# Binding the helix and loop surface of a Maleae hAT-like transposase

A tryptophan at the start of a helix is the landmark of this site. A loop rich in small and polar residues leads into it, and the helices on either side offer a mix of aliphatic and charged side chains. The target is the hAT-like transposase RNase-H fold domain-containing protein from Maleae, possibly just one domain of it, and the binder is a 67-residue helical miniprotein.

Target sequence: MKNLRLSVFRHGFNSSECRKTAENALSRIRMLKQEKALKAETSTDIARDWDELLIRVKTTEHLLDLYVLFESFCKSVLDNLSIMEEQKKFPAEVKEAITSLIFAAPTCTKDVPELMTLRKIFEKKYGEKFVSEETNLQSPDCAVNLAMVMKLRYYYEEAAKIENRKLKANV

Starting binder: MKELTSRQVALIEIVNTVLDMMDSTGSKNFDPRKKAKELKKKVKDGEGDDDEAFEKMKEIFEAVKKE

The predicted pose of the binder on its target:
Amino acid sequence: MKNLRLSVFRHGFNSSECRKTAENALSRIRMLKQEKALKAETSTDIARDWDELLIRVKTTEHLLDLYVLFESFCKSVLDNLSIMEEQKKFPAEVKEAITSLIFAAPTCTKDVPELMTLRKIFEKKYGEKFVSEETNLQSPDCAVNLAMVMKLRYYYEEAAKIENRKLKANV
Amino acid sequence: MKELTSRQVALIEIVNTVLDMMDSTGSKNFDPRKKAKELKKKVKDGEGDDDEAFEKMKEIFEAVKKE
């Protein structure tokens, strides 16, 4: 027990905290996926026209695709914790996963707060400036998963539009 | 069985919305309701073409709206 506490901080990377946070994120994402699937089974909202219904279900589809990507990225981090412990350099094997999770984290704070915790862990390990550069979509070296960025923007932009229409209709 | 794909979930939401529309209008036309329920079962089982399912549901939706 005491030896484990001492070894956790030996390399400047708390891999135990990273593992726990990634496992908690996976658990939350799986729960959110199940909730969305259940909501689709019990939908009671009436659609005014086909285009409204199609936008609503495409928004749901993009969110579920996004969660699948988040699961893949969290699993990649978990599978590569040993490499992250051994190397000071940003490992190529997890570059897409880490940069994508960091990029998504601020947008998803309400739904998957564990992503912000992971972002802070990665920023502490690799430095905020380096992380900012690696997640800059304008950089030619950016490894952020572009499909994830499109799903993230579609869902959160469309969800906001749908909510605004509901508020205006109730005025 | 396996977890539903995002596309299967989207199709099921469409079917359930259309079934609820039929229920709210008091429609007694069983043919579109039977078709929608059969399609839902196929989608849940991972059978058939999802793009065809979307098109069939559009046709059913438009028919329900005209009632």

All structures here are models, and every stated effect on binding comes from calculation rather than experiment. A script picks the mutations, and each trial applies them to the incumbent, the best design up to that point. Mutations are always in the binder.

## The helical face and the adjoining loop

Trial 1 combines Ala10Glu and Phe54Trp. The binder's Ala10 rests against the target's Val57, and its Phe54 against the target's Leu54. The pair is computed to be strongly unfavorable. The variant cannot be placed reliably, so its contacts are unknown. Burying a carboxylate beside valine could be costly, as could the larger ring.

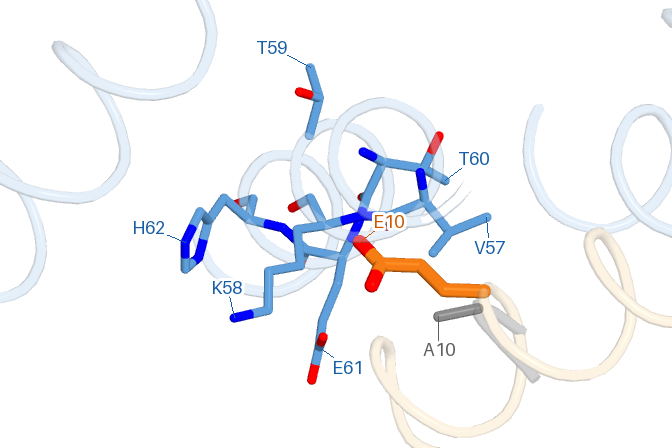
Ala10Glu laid onto the earlier pose near target Val57, Thr60 and Glu61, with the old side chain gray, the new one orange and target residues blue. Throughout, dashed lines are the polar contacts of just the one model drawn; a bond that most other predictions lack is treated as absent in the text.

Trial 2 makes Ile12Val and Asp20Val. Ile12 lies against target Glu41, while Asp20 only grazes Ser43 and Thr44 in the target's loop. The result is a better predicted binder and becomes the incumbent. Val12 keeps the Glu41 contact, and Val20 settles against Thr44, although the binder's Ala10 loses touch with Val57. Valine may suit threonine's methyl group while removing a negative charge near target Asp45, but neither mutation is tested alone.

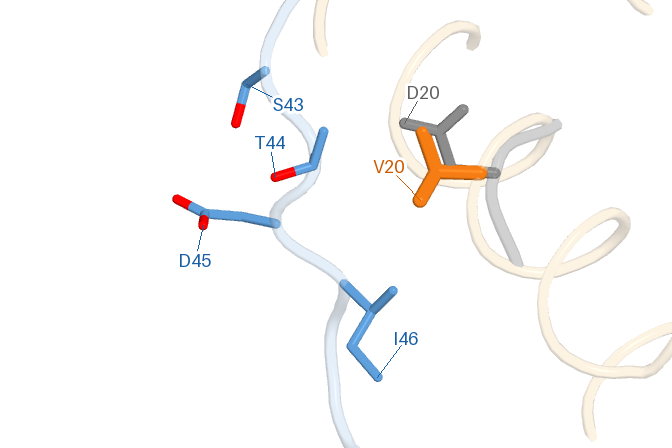
Asp20Val beside target Ser43, Thr44, Asp45 and Ile46.

Trial 3 tries Lys58Ser and Lys65Leu. The binder's Lys58 lies along target Trp50, and its Lys65 hydrogen bonds to the backbone of target Arg48. The change is predicted to be deleterious. Ser58 still reaches the tryptophan, but Leu65 merely brushes Arg48 and Asp49. Leucine's side chain cannot donate a hydrogen bond, which may explain part of the loss.

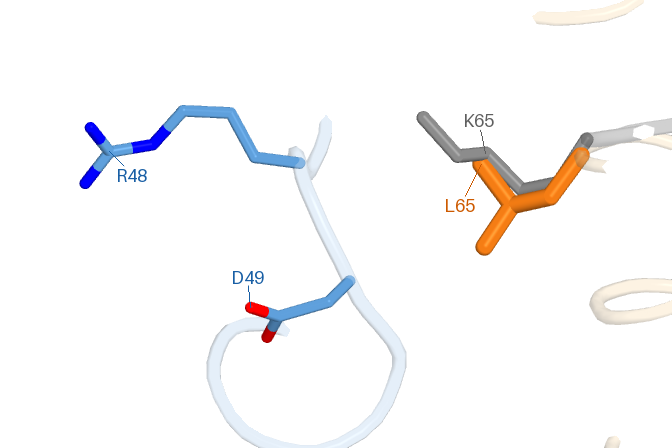
Lys65Leu near target Arg48 and Asp49.

In trial 4, Glu13Ser accompanies Lys58Ile. Glu13 touches the target's Ala40, Arg56 and Val57 and hydrogen bonds to its Thr60, while Lys58 contacts Trp50. This is a much poorer predicted binder. Ile58 stays on the tryptophan, but Ser13 retains only Ala40, suggesting that serine is too short to span the gap between the target's helices.

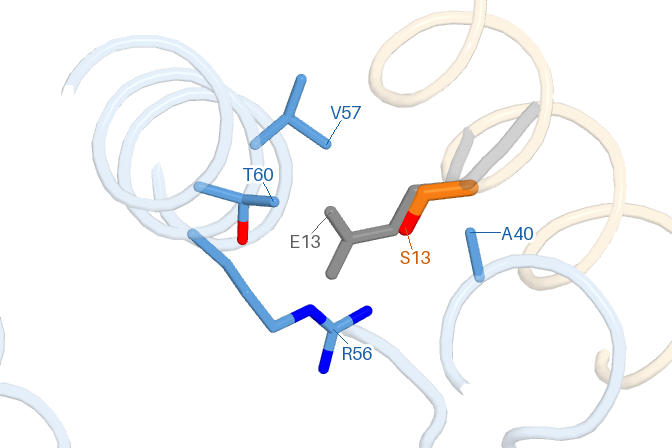
Glu13Ser among target Ala40, Arg56, Val57 and Thr60.

Trial 5 introduces Val12Lys and Val20His, replacing the valines that meet target Glu41 and Thr44. Together they are computed to be highly unfavorable. Lys12 forms a salt bridge with Glu41, and His20 hydrogen bonds to the Thr44 backbone, while the binder's Ser6 and Glu13 lose some contact. The new polar bonds may not repay the cost of shedding water, and binder Lys40 and Lys44 already pair with Glu41.

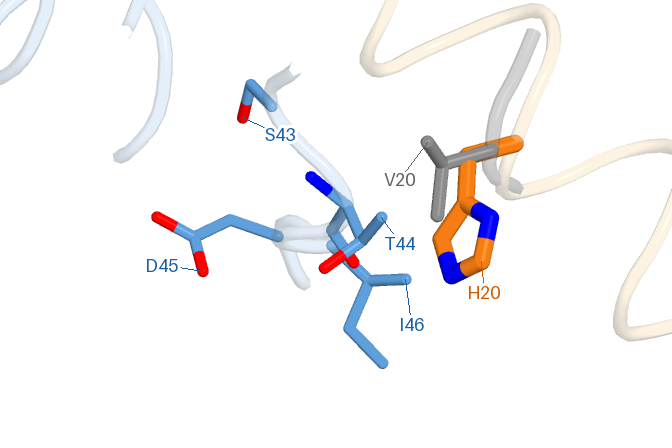
Val20His alongside target Ser43, Thr44, Asp45 and Ile46.

## The Trp50 patch and the Asp65 end of the site

Trial 6 brings Val20Ala, Ser24Pro, Phe54Glu and Lys65Asp. Val20 contacts target Thr44, Ser24 skims Ile46, Phe54 covers Trp50 and Leu54, and Lys65 bonds to the Arg48 backbone. The set is predicted to be severely deleterious. Ala20 keeps its partner, Pro24 has no lasting contact, and Glu54 and Asp65 hardly reach the target. Likely costs include lost nonpolar cover, a proline within a helix, and added acid near target Asp49.

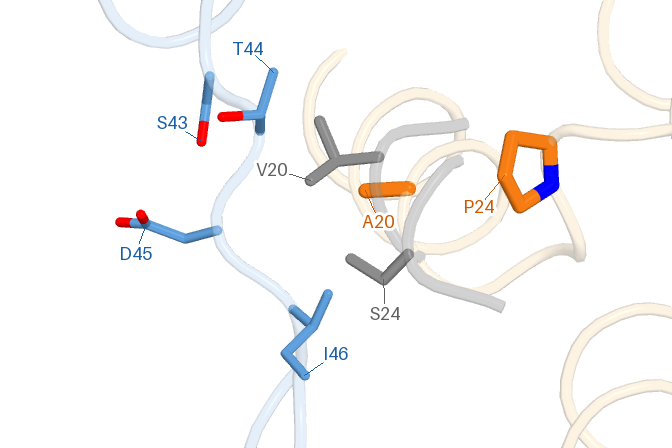
Val20Ala and Ser24Pro by the target loop from Ser43 to Ile46.

The mutations in trial 7 are Ser6His, Phe54Met, Lys58Arg and Lys65Glu. Ser6 touches target Glu61 and hydrogen bonds to target Asp65; the others hold Trp50, Leu54 and the Arg48 backbone. A far poorer predicted binder results. His6 keeps a bond to Asp65 and meets Leu64 and Val68, and Arg58 stays on Trp50. However, Met54 gives up Leu54, Glu65 loses the backbone bond, and the binder's Glu3 loses its salt bridge to target Lys33. These losses plausibly outweigh the histidine's wider reach.

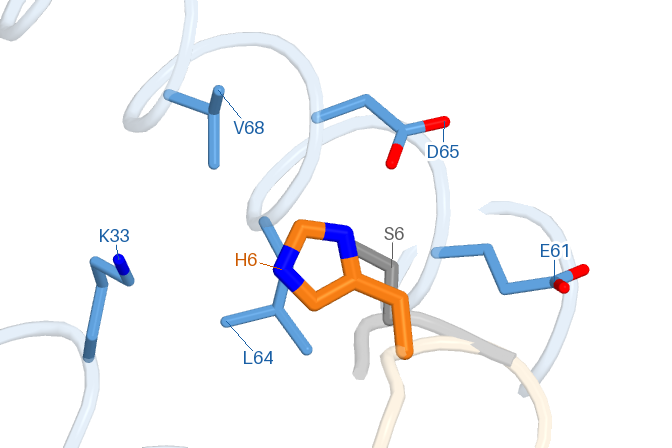
Ser6His with target Lys33, Glu61, Leu64, Asp65 and Val68.

Trial 8 applies Val9Met, Val12Arg, Phe61Ile and Lys65Tyr. Val9 sits against target Ala37 and Leu64, Val12 against Glu41, and Phe61 against Ala47, Asp49, Trp50 and Leu53, with Lys65 bonded to the Arg48 backbone. The combination is computed to be very unfavorable. The binder adopts another pose, with Met9 on Ala37, Arg12 disengaged, Ile61 on Trp50, Leu53 and Leu54, and Tyr65 on Trp50 and Asp51. The shift suggests that these side chains fit the original arrangement poorly.

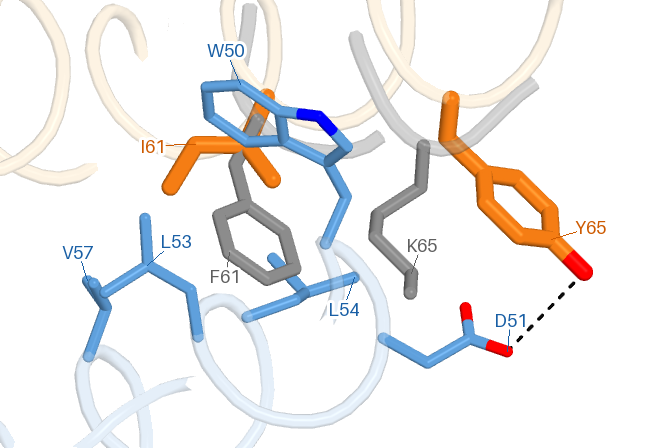
Phe61Ile and Lys65Tyr near target Trp50, Asp51, Leu53 and Leu54, with the old binder laid onto the new pose.

## Around Arg56, Val57 and Thr60

Trial 9 pairs Val9Pro with Glu13Asp. Val9 touches target Ala37 and Leu64, and Glu13 reaches Ala40, Arg56, Val57 and Thr60. The predicted effect is strongly deleterious. Pro9 keeps the valine's partners, and Asp13 makes a salt bridge to Arg56 but misses Thr60. Proline probably distorts the binder's first helix, consistent with Glu3 parting from target Lys33.

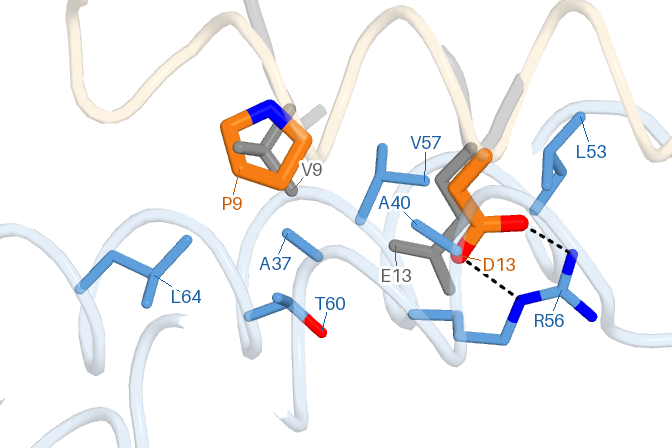
Glu13Asp and Val9Pro facing target Ala37, Ala40, Arg56, Val57, Thr60 and Leu64.

Trial 10 tests Arg7Tyr and Glu13Pro. Arg7 forms a salt bridge with target Glu61, and Glu13 lies across Ala40, Arg56 and Val57 to bond with Thr60. This variant is a much poorer predicted binder. Tyr7 leans on Val57 and Glu61, and the binder's Ala10 gains contacts, but Pro13 touches only Ala40. Proline cannot supply the Thr60 bond and likely disrupts the helix.

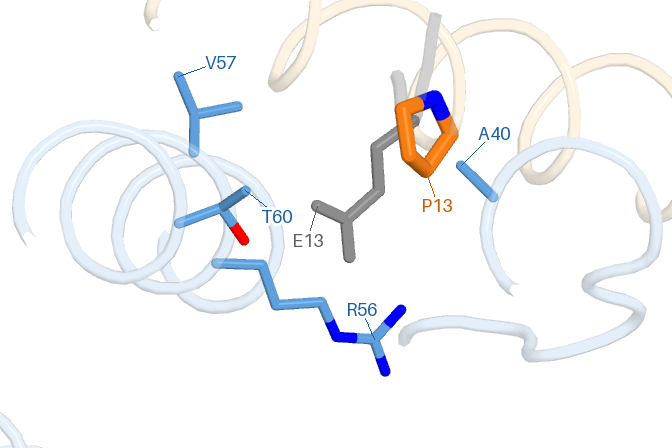
Glu13Pro opposite target Ala40, Arg56, Val57 and Thr60.

Trial 11 consists of Met1Phe, Ser6Asn, Glu13Gln and Ser24Asn. Met1 has no regular partner, Ser6 bonds to target Asp65, Glu13 bonds to Thr60, and Ser24 grazes Ile46. The group is computed to be highly unfavorable. Phe1 and Asn24 add nothing visible, and Gln13 keeps Ala40, Val57 and Thr60 but leaves Arg56. Asn6 still bonds to Asp65 but shifts from Glu61 to Leu64, and the salt bridge from binder Glu3 to target Lys33 disappears. The binder's N-terminal end may be seated less well.

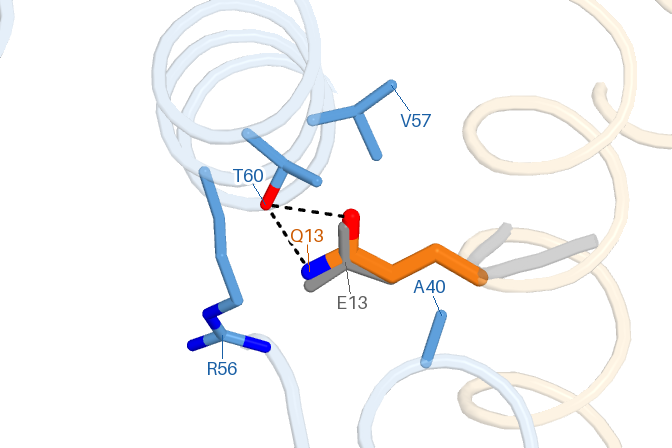
Glu13Gln with target Ala40, Arg56, Val57 and Thr60.

Trial 12 combines Arg7Phe, Glu13Gln, Met21Glu and Pro32Leu. Arg7 pairs with target Glu61, Glu13 bonds to Thr60, Met21 rests on Ile46, and Pro32 makes no persistent contact. The set is predicted to be beneficial, and this design takes over as incumbent. Gln13 holds Ala40, Val57 and Thr60, whereas Phe7 and Glu21 only skim the target and Leu32 stays clear. Binder Ala10 regains Val57, and Lys65 now bonds to the target's Ala47 backbone. A subtle reseating may be responsible. Glu13Gln also appears in trial 11, so it is no guarantee of improvement.

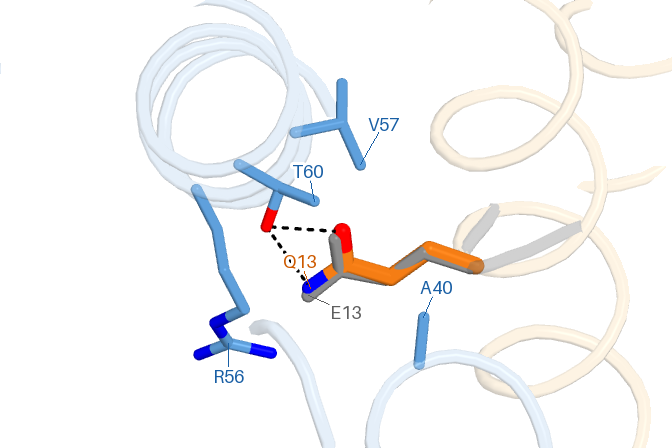
Glu13Gln set against target Ala40, Arg56, Val57 and Thr60.

## Glu41 and the surroundings of Trp50

Trial 13 makes Lys40Phe and Lys58Leu. The binder's Lys40 forms a salt bridge with target Glu41, and its Lys58 flanks Trp50. The pair is computed to be strongly unfavorable. Both replacements keep touching the same partners, but phenylalanine cannot balance the glutamate's charge. Leucine also lacks the positive charge that may suit the acidic surroundings of Trp50.

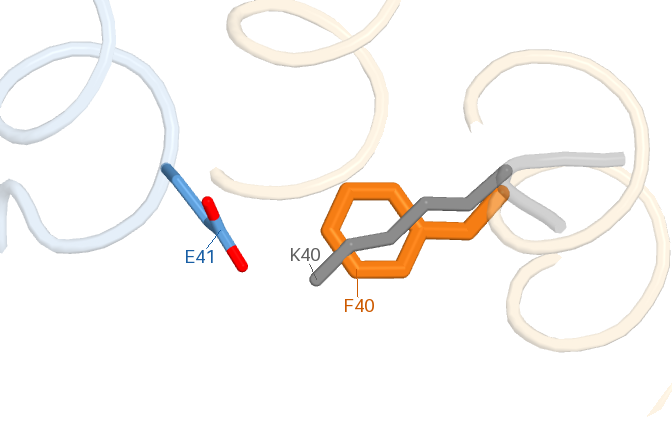
Lys40Phe next to target Glu41.

Trial 14 uses Val20Arg and Phe61Lys. Val20 meets target Thr44, and Phe61 nestles among Ala47, Asp49, Trp50 and Leu53. The outcome is a far poorer predicted binder. No dependable binding arrangement emerges, perhaps because long, charged side chains replace nonpolar ones at two close contacts.

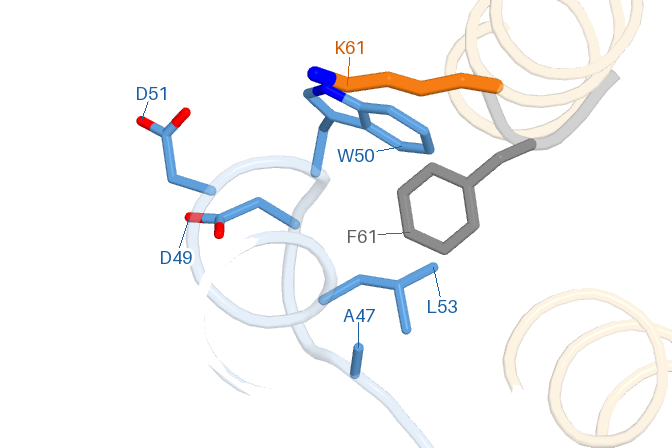
Phe61Lys laid onto the earlier pose near target Ala47, Asp49, Trp50, Asp51 and Leu53.

Trial 15 has Phe7His and Ile14Val. Phe7 just brushes target Glu61, while Ile14 contacts Trp50, Leu53 and Val57. These mutations are predicted to be deleterious. His7 gains a hydrogen bond to Glu61, but Val14 no longer reaches Leu53, and binder Ala10 leaves Val57. Looser nonpolar packing probably costs more than the new bond returns.

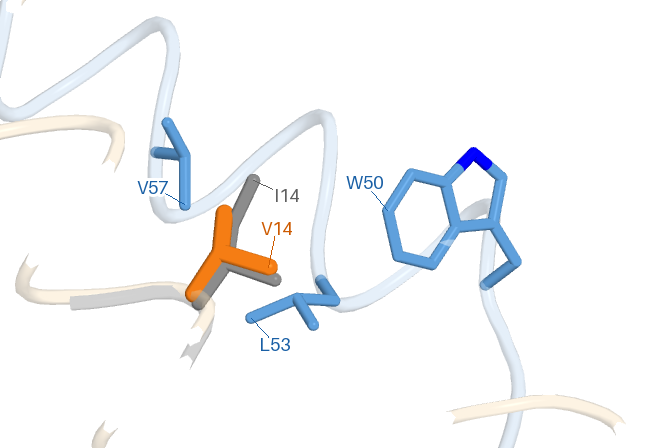
Ile14Val against target Trp50, Leu53 and Val57.

Trial 16 joins Glu21Asp to Lys58Glu. Glu21 lightly touches target Ile46 and Ala47, and Lys58 lies on Trp50. The change is computed to be unfavorable. Asp21 grazes only Ile46, Glu58 adds a hydrogen bond to the tryptophan, and binder Ala10 again slips off Val57. Reversing the charge near target Asp49 and Asp51 may cancel any benefit of that bond.

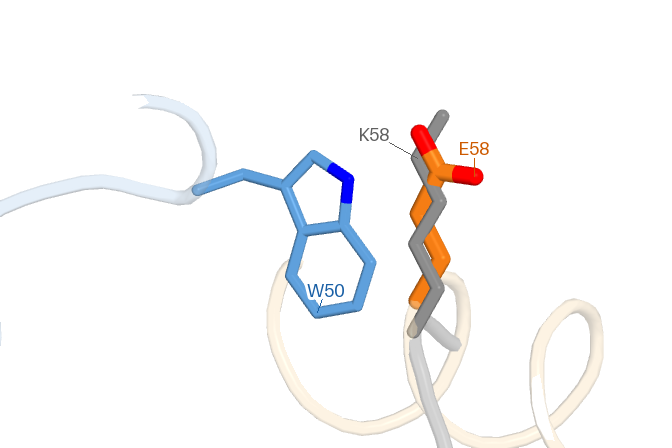
Lys58Glu beside target Trp50.

## Across the face from Glu41 to Glu61

Trial 17 carries Phe7Leu, Ile14Met, Lys44Ala and Lys58Leu. Phe7 skims target Glu61, Ile14 meets Trp50, Leu53 and Val57, Lys44 pairs with Glu41, and Lys58 touches Trp50. The variant is a much poorer predicted binder. Leu7 moves against Glu61, and Met14 and Leu58 keep their partners. Ala44 forfeits the salt bridge, and binder Asn16 and Lys40 fit less closely to Glu41, so a weakened hold on that glutamate is a likely contributor.

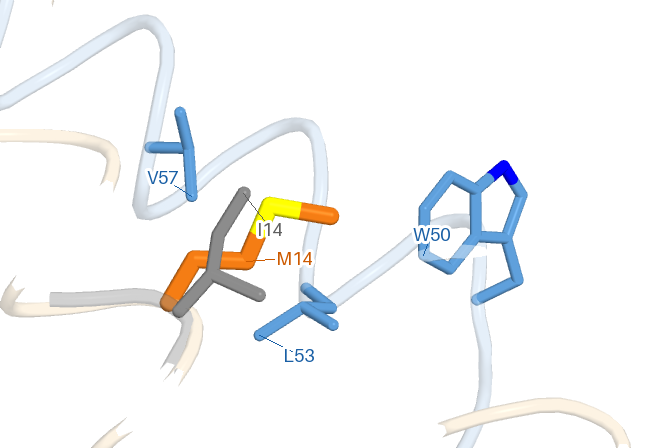
Ile14Met facing target Trp50, Leu53 and Val57.

Trial 18 makes Phe7Leu, Gln13Glu, Lys44Val and Lys65Leu. Phe7 grazes target Glu61, Gln13 bonds to Thr60, Lys44 pairs with Glu41, and Lys65 bonds to the Ala47 backbone. The set is predicted to be severely deleterious. Leu7 remains peripheral, and Glu13 keeps Thr60 while adding a salt bridge to Arg56. Val44 and Leu65 lose the lysines' polar links, which the new bridge apparently cannot replace.

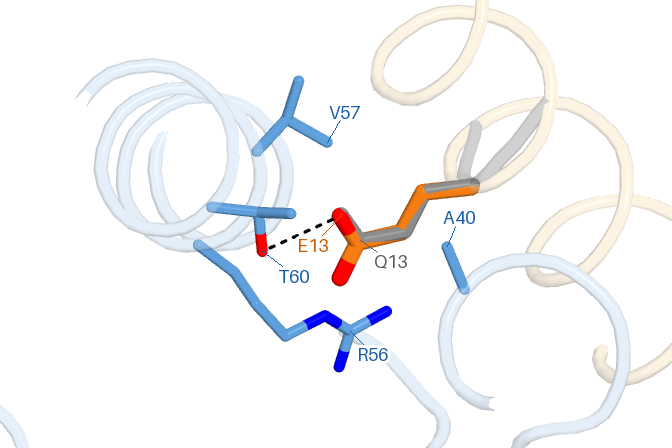
Gln13Glu among target Ala40, Arg56, Val57 and Thr60.

## The interface as a whole

The best design is that of trial 12, a far better predicted binder than the start, with a confidently modelled interface. It carries Ile12Val and Asp20Val from trial 2, plus Arg7Phe, Glu13Gln, Met21Glu and Pro32Leu.

Final binder: MKELTSFQVALVQIVNTVLVEMDSTGSKNFDLRKKAKELKKKVKDGEGDDDEAFEKMKEIFEAVKKE

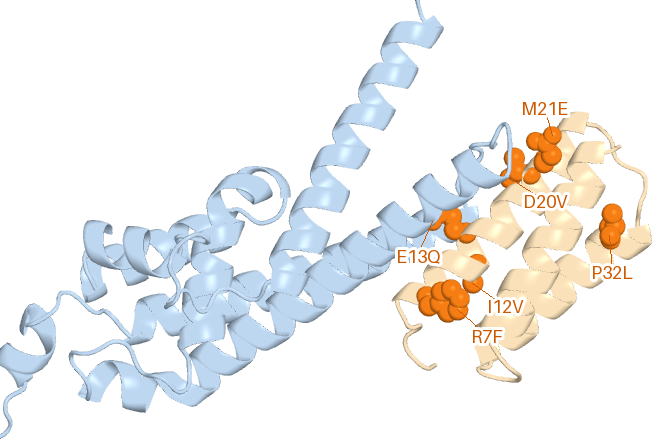
The final complex, with the target pale blue, the binder pale orange and the side chains that differ from the start as orange spheres.

Every trial changes several residues, so preferences at single positions are inferences. The predictions favor nonpolar cover of the target's Trp50, Leu53, Leu54 and Val57, supplied by binder Ile14, Phe54 and Phe61, with a small Ala10 alongside. Compact valines at binder positions 9, 12 and 20 suit target Ala37 and Leu64, Glu41, and Thr44, respectively. Binder position 13 appears to need the length and polarity of glutamine or glutamate to reach target Thr60.

Around that core, the predictions favor binder lysines at 40 and 44 for target Glu41, at 58 beside Trp50, and at 65 for the loop backbone. Binder Ser6 and Glu3 hold the other end through target Asp65 and Lys33. They disfavor prolines in the binder's first helix, charges in place of its nonpolar contacts, and giving up packing or those lysines to gain a new hydrogen bond or salt bridge.